# Side-chain changes in a nanobody against a Roadblock/LC7 domain

A leucine projecting from a helix lay in the middle of the modelled binding site, on a Roadblock/LC7 domain-containing protein from Betaproteobacteria. Around it were further hydrophobic side chains, several acidic residues, a β-strand and part of another helix. The binder was a nanobody (VHH).

Target sequence: MSAAQLVENAKAQGVILALSPDGTITATGEQSVVDGWLPIIRDNKSGILRALQRERRRTKTLAMLGDDPRLRYAVVVDDASTDPVAVAVGIREVATFELEIPLKYYDALVLLELLEQHSAGVGGDA

Starting nanobody: QLQLVESGGGLVQAGGSLRLSCTASGSVESMGWFRQGPGKEREFVASIRVDGGNTYYVDSVKGRFTISRDNAKNTLYLQMNSLKSEDTAVYYCAATRADGGDLSAHWGKGTRVTVSS

Folding the sequences together gives this model.
Amino acid sequence: MSAAQLVENAKAQGVILALSPDGTITATGEQSVVDGWLPIIRDNKSGILRALQRERRRTKTLAMLGDDPRLRYAVVVDDASTDPVAVAVGIREVATFELEIPLKYYDALVLLELLEQHSAGVGGDA
Amino acid sequence: QLQLVESGGGLVQAGGSLRLSCTASGSVESMGWFRQGPGKEREFVASIRVDGGNTYYVDSVKGRFTISRDNAKNTLYLQMNSLKSEDTAVYYCAATRADGGDLSAHWGKGTRVTVSS
Repeated sequence: MSAAQLVENAKAQGVILALSPDGTITATGEQSVVDGWLPIIRDNKSGILRALQRERRRTKTLAMLGDDPRLRYAVVVDDASTDPVAVAVGIREVATFELEIPLKYYDALVLLELLEQHSAGVGGDA
Repeated sequence: QLQLVESGGGLVQAGGSLRLSCTASGSVESMGWFRQGPGKEREFVASIRVDGGNTYYVDSVKGRFTISRDNAKNTLYLQMNSLKSEDTAVYYCAATRADGGDLSAHWGKGTRVTVSS
């Protein structure tokens, strides 16, 4: 079972898995149900953590697009020092997706210029 | 509000050198130079990451241009050597800012470089 499926299964049972401010997993819900989930979370910690981090980045791209209707795209990079760099991209009315860019090839200016050029034909149709 | 102030443009003979400067008013993740020649689209020239100092260059300037930063002055430089007529352009300083993870690009007003034969 994928980590994303585990997060959805916990939610279906009333247990919300989220990132704490210090970057750890929190579980919120009825205590006996949460207690049953603790071994599952422990055994799948790294996968659940990555799934929660990916969803946080995706949600933030959508929030950026929602907050400024003039934006054609939004980009979120939580940590530009990792290898690879995880880059969340939201393109208005088209898609959300994530890129894994090897650190030696990651350049934020080049990335933003490419998105600006690519999105002009898509987002600019409005 | 992030401000980028360029300087150092001018008229120079082919084969000559110029050094461009750009000072940022606040924190940046990456800085770089773009240029726009007469009748052309803006093109990437070079960039440098503030942490680690990784640099990138377009092929046409490799070996001739050097990008660098003075972190204490928050100032970006482009040393341009062996200049050619095709290097004639308005050069724009650009920077990225990651505020809370939000990645955005910021641009200076540009400085003109003219290379005469």

Structures and effects alike were derived by computation, not by experiment. Residues are numbered sequentially along each chain rather than by an antibody scheme. Each variant was built on, and compared with, the best design at that point, termed the baseline.

In the starting complex, binder F34, A94 and T96 surrounded the central leucine, target L109, and binder F44 rested on target V110. Binder R42 and D102 formed salt bridges with target E113 and K60, respectively. Hydrogen bonds joined binder S47 to target D107, and binder R49 and Y56 to the target backbone at A80 and K104. In the nanobody's third complementarity-determining loop (CDR3), G101 and L103 paired backbone to backbone with target V77 and V75.

## The helix face around target L109

For S30→F, the model expected binding to rise sharply. The serine had only grazed target L109, whereas the phenylalanine lay against target Y106, D107, A108 and L109, where a loop runs into the helix. A broad, nonpolar ring can cover both backbone and side chains at such a junction, and it probably buried surface that serine could not reach. This variant became the baseline.

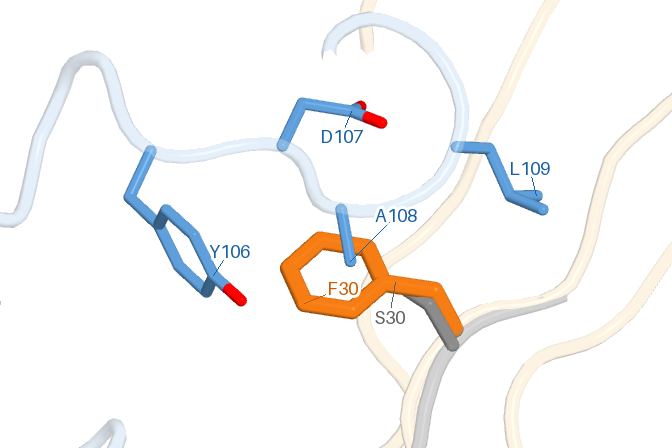
S30→F is shown with the old side chain in gray, the new one in orange and target Y106, D107, A108 and L109 in blue. Dashes in these pictures mark polar contacts in a single prediction; only those that persist from model to model count as bonds in the text.

In the presence of G32→I, predicted binding appeared greatly diminished. The glycine had made marginal contact with target L109, and the variant could not be placed reliably on the target. Because glycine has no side chain, it may have left room for the leucine that a bulky, β-branched isoleucine would fill. G32 was retained.

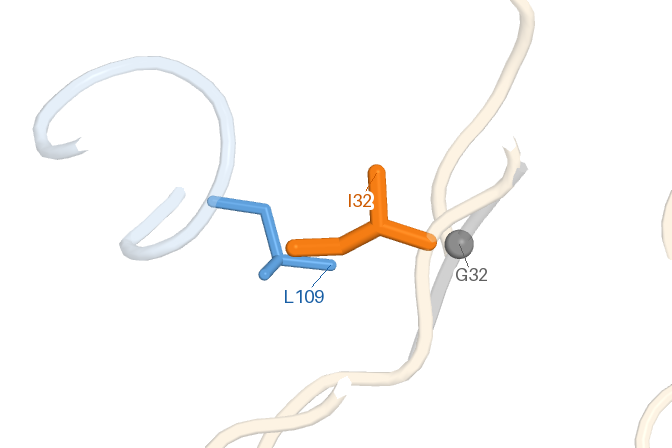
G32→I is shown beside target L109, with the variant laid onto the earlier design's pose.

## The target strand and the loop that follows it

The R49→K variant was assessed, and the computed verdict was detrimental. Arginine had rested on target A80 and hydrogen-bonded to its backbone, but lysine merely brushed target A80 and L103. Binder Y56 also lost its hydrogen bond to target K104 and its contact with target D107. Since the charge was conserved, the reach and hydrogen-bonding geometry of the guanidinium group were the likely difference. The baseline kept its arginine.

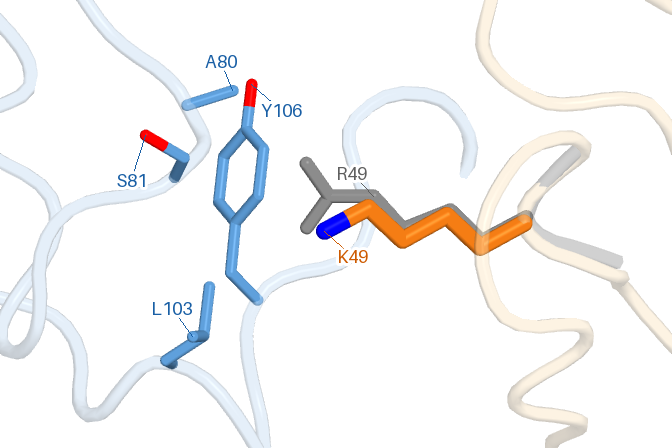
R49→K is shown with target A80, S81, L103 and Y106.

Bearing L103→F, the binder was predicted to bind less strongly. Its leucine had sat among target V75, A108 and L112. Phenylalanine kept those neighbors and also reached target V77 and L111, but the backbone hydrogen bonds from binder positions 103 and 101 to target V75 and V77 disappeared, as did the contacts of binder Y56 with target K104 and D107. The larger ring may have levered CDR3 off the strand, at a cost that extra packing did not repay. The mutation was discarded.

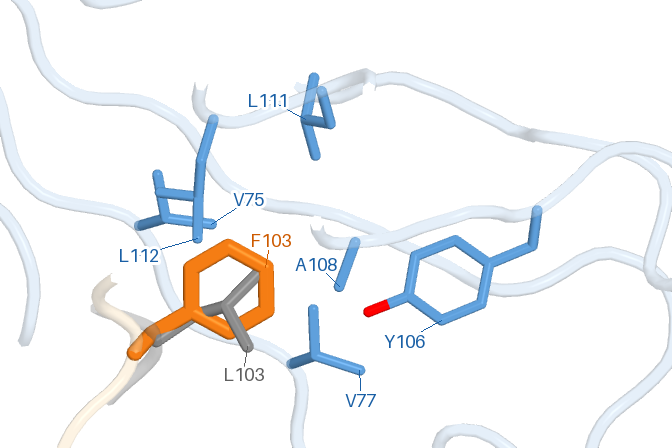
Binder L103→F is shown with target V75, V77, Y106, A108, L111 and L112.

## The loop–helix junction and its surroundings

For F30→R, binding was expected to fall steeply. The ring's contacts with target Y106 through L109 gave way to a complex with no dependable arrangement. Although acidic target D107 was nearby, a flexible, charged side chain was presumably a poor cover for this largely nonpolar patch. F30 stayed in the baseline.

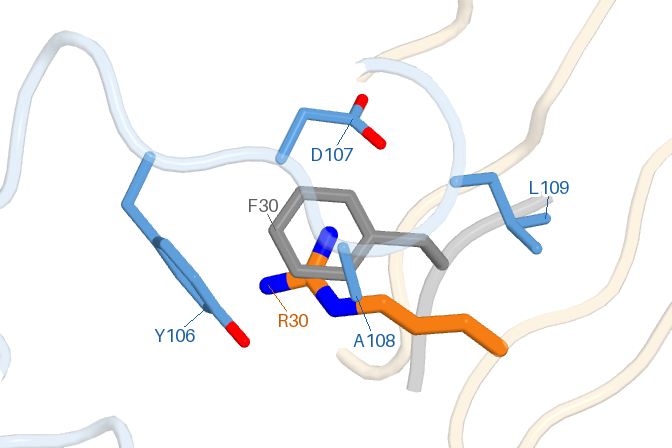
F30→R is shown with target Y106, D107, A108 and L109.

With F30→V/S47→D/R49→N, modelled binding appeared diminished. Of the ring's former partners, valine kept only target L109. Aspartate at position 47 replaced a hydrogen bond to target D107 with a close approach of like charges, and the short asparagine at position 49 lost target A80 without finding a steady partner. New hydrogen bonds from binder R42 to target Q117 and from binder G100 to target K60 did not make up the difference. Each mutation was a plausible liability, but their effects could not be separated, and none was kept.

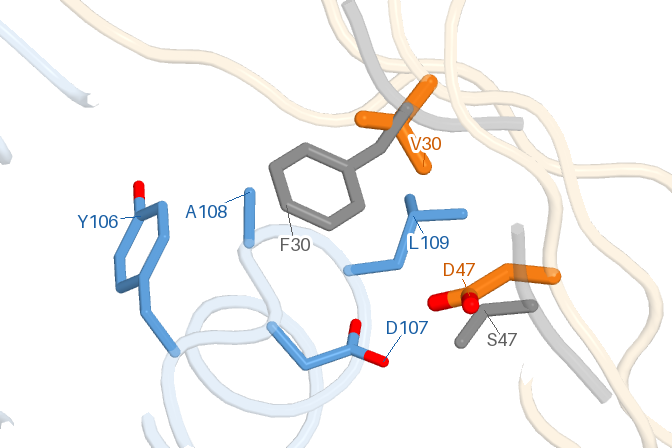
F30→V and S47→D are shown with target Y106 through L109.

Evaluation of R49→M returned a detrimental prediction. Methionine is long and flexible, but its side chain cannot donate a hydrogen bond, and it retained only a glancing contact with target A80. No other contacts changed. Together with the lysine variant, this suggested that neither length nor charge alone could replace arginine's hold on the A80 backbone. R49 was again retained.

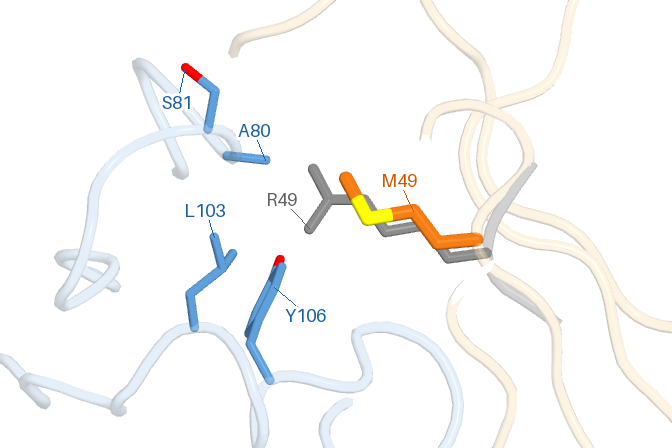
R49→M is shown with target A80, S81, L103 and Y106.

Carrying F30→S/G100→P/A105→K, the binder was computed to bind more weakly. Serine hydrogen-bonded to target D107 and touched L109, but gave up the ring's wider coverage. Proline settled against target D78, while lysine lay along target L109 and L112 and formed a salt bridge with E113. Meanwhile, binder R42 lost its own bridge to that glutamate, and binder R49 shifted from the backbone of target A80 to that of target L103 and Y106. Losing the ring may have masked a benefit from the other mutations, but this was not isolated. The baseline was unchanged.

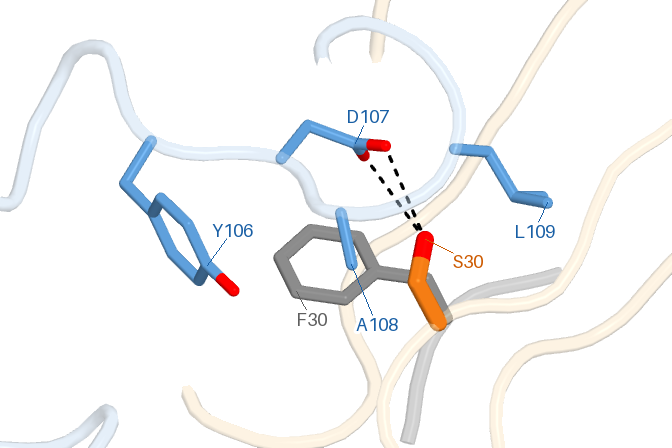
F30→S is shown with target Y106, D107, A108 and L109.

For F30→A, the model expected a large drop in binding. Alanine scarcely reached target L109 and left the rest of the junction uncovered, and binder Y56 lost its contacts with target K104 and D107. Nonpolar character alone thus seemed insufficient at position 30, where size probably mattered as well. The variant was set aside.

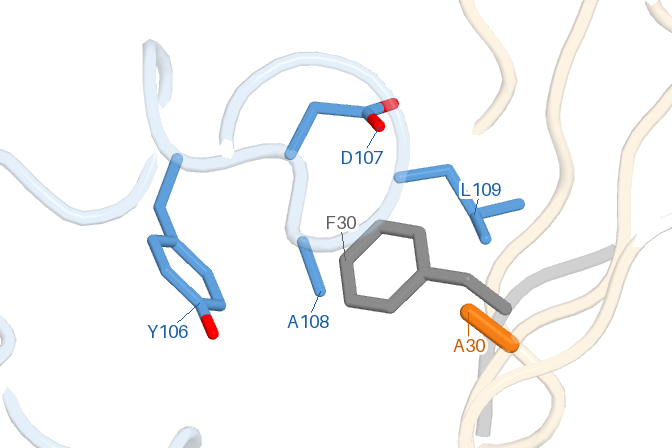
F30→A is shown with target Y106 through L109.

## The patch at target M64 and the loop–helix junction

In the presence of D102→Y, predicted binding appeared enhanced. In the baseline, the aspartate lay against target M64 and no longer showed the salt bridge of the starting design. Tyrosine contacted target K60, M64 and V76, a surface on which the lysine's methylene groups and the hydrophobic side chains could plausibly accommodate a ring. Binder G100 also gained a backbone hydrogen bond to target K60, and binder T96 met target A108, although binder Y56 and A94 eased away from target D107 and L109. The new baseline carried F30 and Y102.

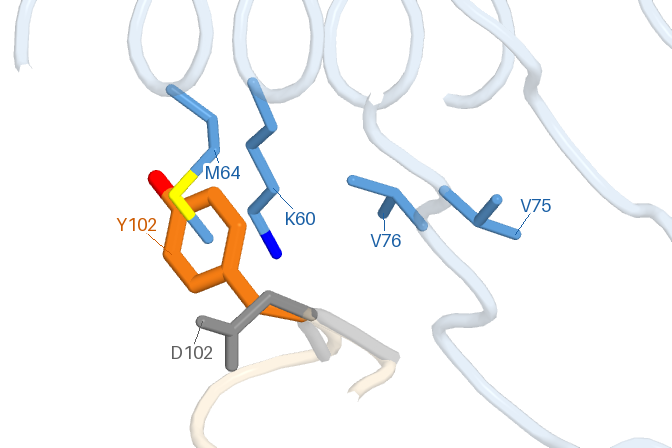
D102→Y is shown with target K60, M64, V75 and V76.

The E29→D/F30→S/Y102→L variant was assessed, and the prediction was strongly detrimental. The shorter acid at position 29 lost a faint contact with target A80, serine only skimmed target A108 and L109, and leucine kept target M64 but not K60 or V76. Earlier results made the loss of F30 a likely contributor, although the share of each mutation remained unknown. None was carried forward.

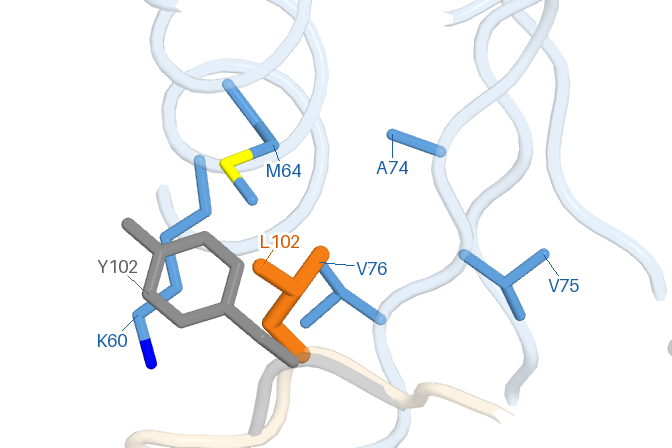
Y102→L is shown with target K60, M64, A74, V75 and V76.

Bearing F30→S alone, the binder was expected to bind less strongly. Close packing across target Y106 through L109 dwindled to light contact with A108 and L109, so the ring seemed to matter with binder Y102 present too. The penalty was smaller than in the preceding variant, which suggested that E29→D, Y102→L or both had added to the loss there. The baseline kept F30.

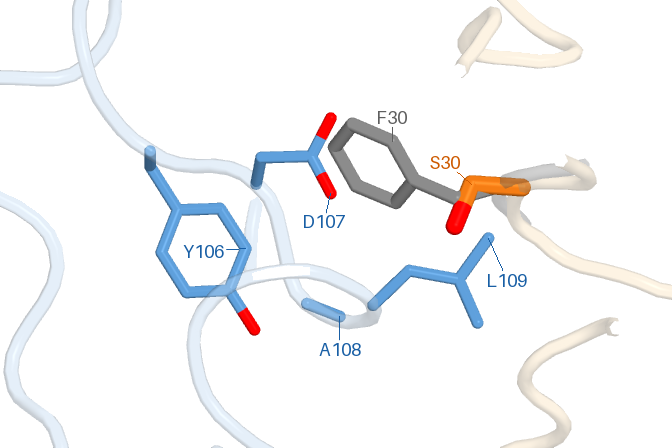
The single mutation F30→S is shown with target Y106, D107, A108 and L109.

## The interface rim, CDR3 and the framework

For G52→D, the model expected binding to hold about level. Neither residue made a steady contact with the target, and the added charge probably faced solvent. Binder R49 gained a hydrogen bond to the backbone of target L103, without evident benefit. The mutation was not adopted.

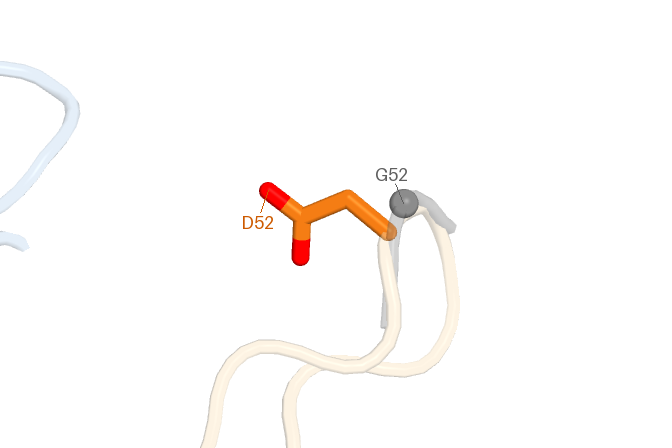
G52→D is shown, with no target residue close enough to be drawn.

With E29→I/G100→Y/G101→L, computed binding appeared reduced. Neither the isoleucine nor the tyrosine found a steady partner, and position 100 lost its backbone hydrogen bond to target K60. Leucine at position 101 leaned on that lysine but no longer paired with the backbone of target V77. Glycine permits backbone angles that other residues disfavor, so G101 may have helped CDR3 lie along the strand, although it was never mutated alone. The baseline stood.

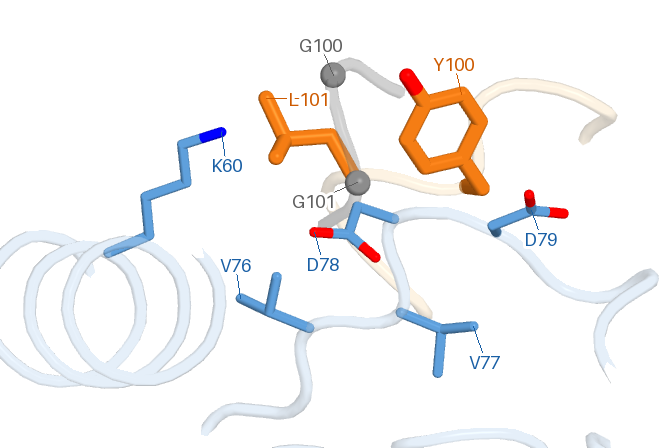
G101→L and G100→Y are shown with target K60, V76, V77, D78 and D79.

On evaluation, G100→A was predicted to be inconsequential. Alanine preserved the hydrogen bond to target K60, consistent with a contact made through the binder's backbone. Position 100 therefore did not seem to require glycine, but the methyl group offered no clear gain, and the baseline was left as it was.

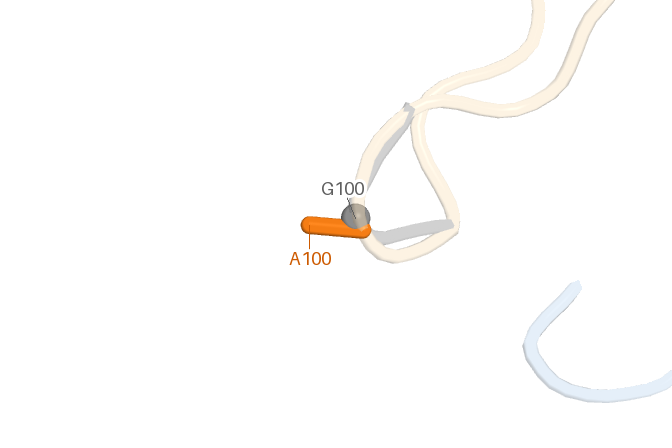
G100→A is shown, with no target residue near enough to be drawn.

Carrying A94→L, the binder was modelled as binding more weakly. Alanine had been in slight contact with target L109, and leucine packed against it more fully, so the contacts did not explain the result. Crowding of the target leucine or of the nanobody's own framework was one possibility. A94 was retained.

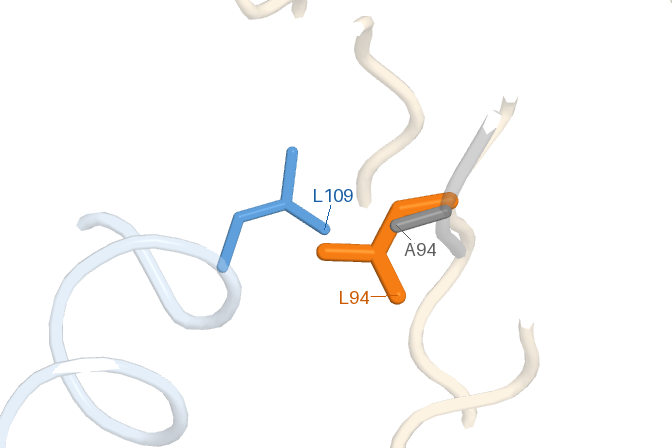
A94→L is shown beside target L109.

For M31→L, binding was expected to stay much the same. Both hydrophobic side chains only grazed target L109. Binder Y56 gained a hydrogen bond to the backbone of target Y106 and a contact with D107, with no apparent effect on the outcome. The baseline kept its methionine.

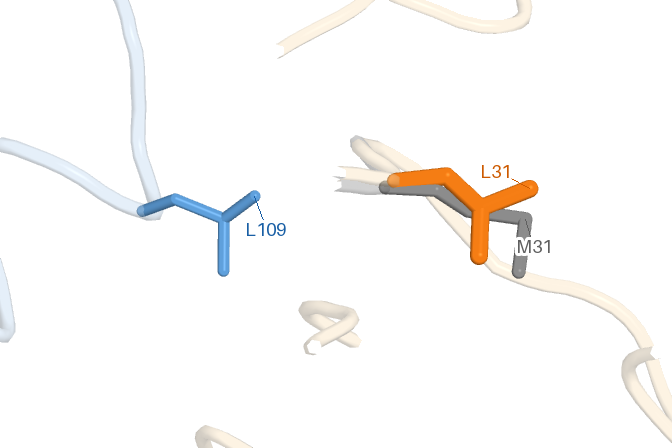
M31→L is shown beside target L109.

In the presence of G100→E/Y102→L/A105→R, predicted binding appeared enhanced. Glutamate maintained the backbone hydrogen bond to target K60, and leucine held target M64 while giving up K60 and V76. Where alanine had hardly reached target L112, arginine lay along target L109 and L112 and ended in a salt bridge with E113. Binder R49 also regained packing against target A80. With an aliphatic stem for the leucines and a charged tip for the glutamate, R105 was chemically well matched to the helix, but no variant isolated its effect. The three mutations were carried forward together.

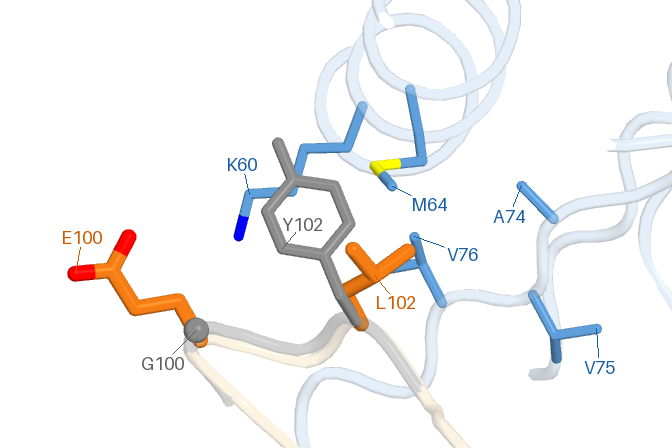
Y102→L and G100→E are shown with target K60, M64, A74, V75 and V76.

## The interface as a whole

The best design overall differed from the start by S30→F/G100→E/D102→L/A105→R. Its predicted binding was far better than that of the starting nanobody, and its interface was modelled with confidence.

Final nanobody: QLQLVESGGGLVQAGGSLRLSCTASGSVEFMGWFRQGPGKEREFVASIRVDGGNTYYVDSVKGRFTISRDNAKNTLYLQMNSLKSEDTAVYYCAATRADEGLLSRHWGKGTRVTVSS

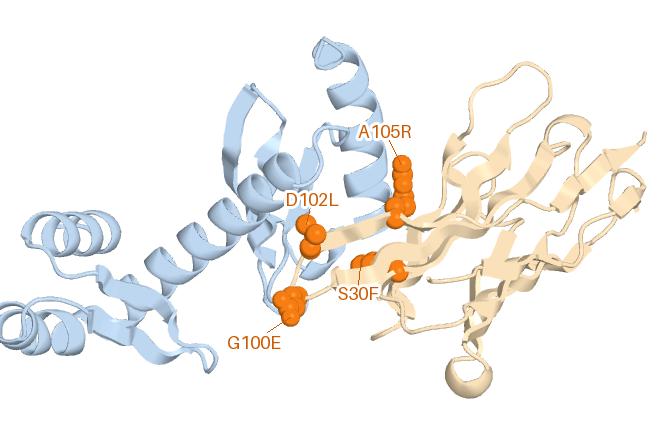
The whole final complex is shown with the target in pale blue, the binder in pale orange and the side chains that differ from the start as orange spheres.

The predictions most clearly favored a large aromatic side chain at binder position 30, covering target Y106 through L109. Every variant that removed this phenylalanine fared worse. They also favored arginine at binder position 49, bonded to the backbone of target A80, and a CDR3 in which G101 and L103 stayed paired with target V77 and V75. At binder position 102, beside target M64, tyrosine was preferred to aspartate, and leucine served as part of the final combination. That combination also placed a long, basic side chain at binder position 105, across target L109 and L112 to E113. Binder F34, F44, S47, Y56 and T96 completed the interface, although none was tested alone, and positions 31, 52 and 100 tolerated the single mutations tried.

The predictions disfavored small or charged replacements at binder position 30, lysine or methionine at 49, and added bulk at 32 and 94, next to target L109. They also went against CDR3 variants that traded backbone pairing for larger side chains and, on the weaker evidence of a combined variant, against an acid at binder position 47 facing target D107.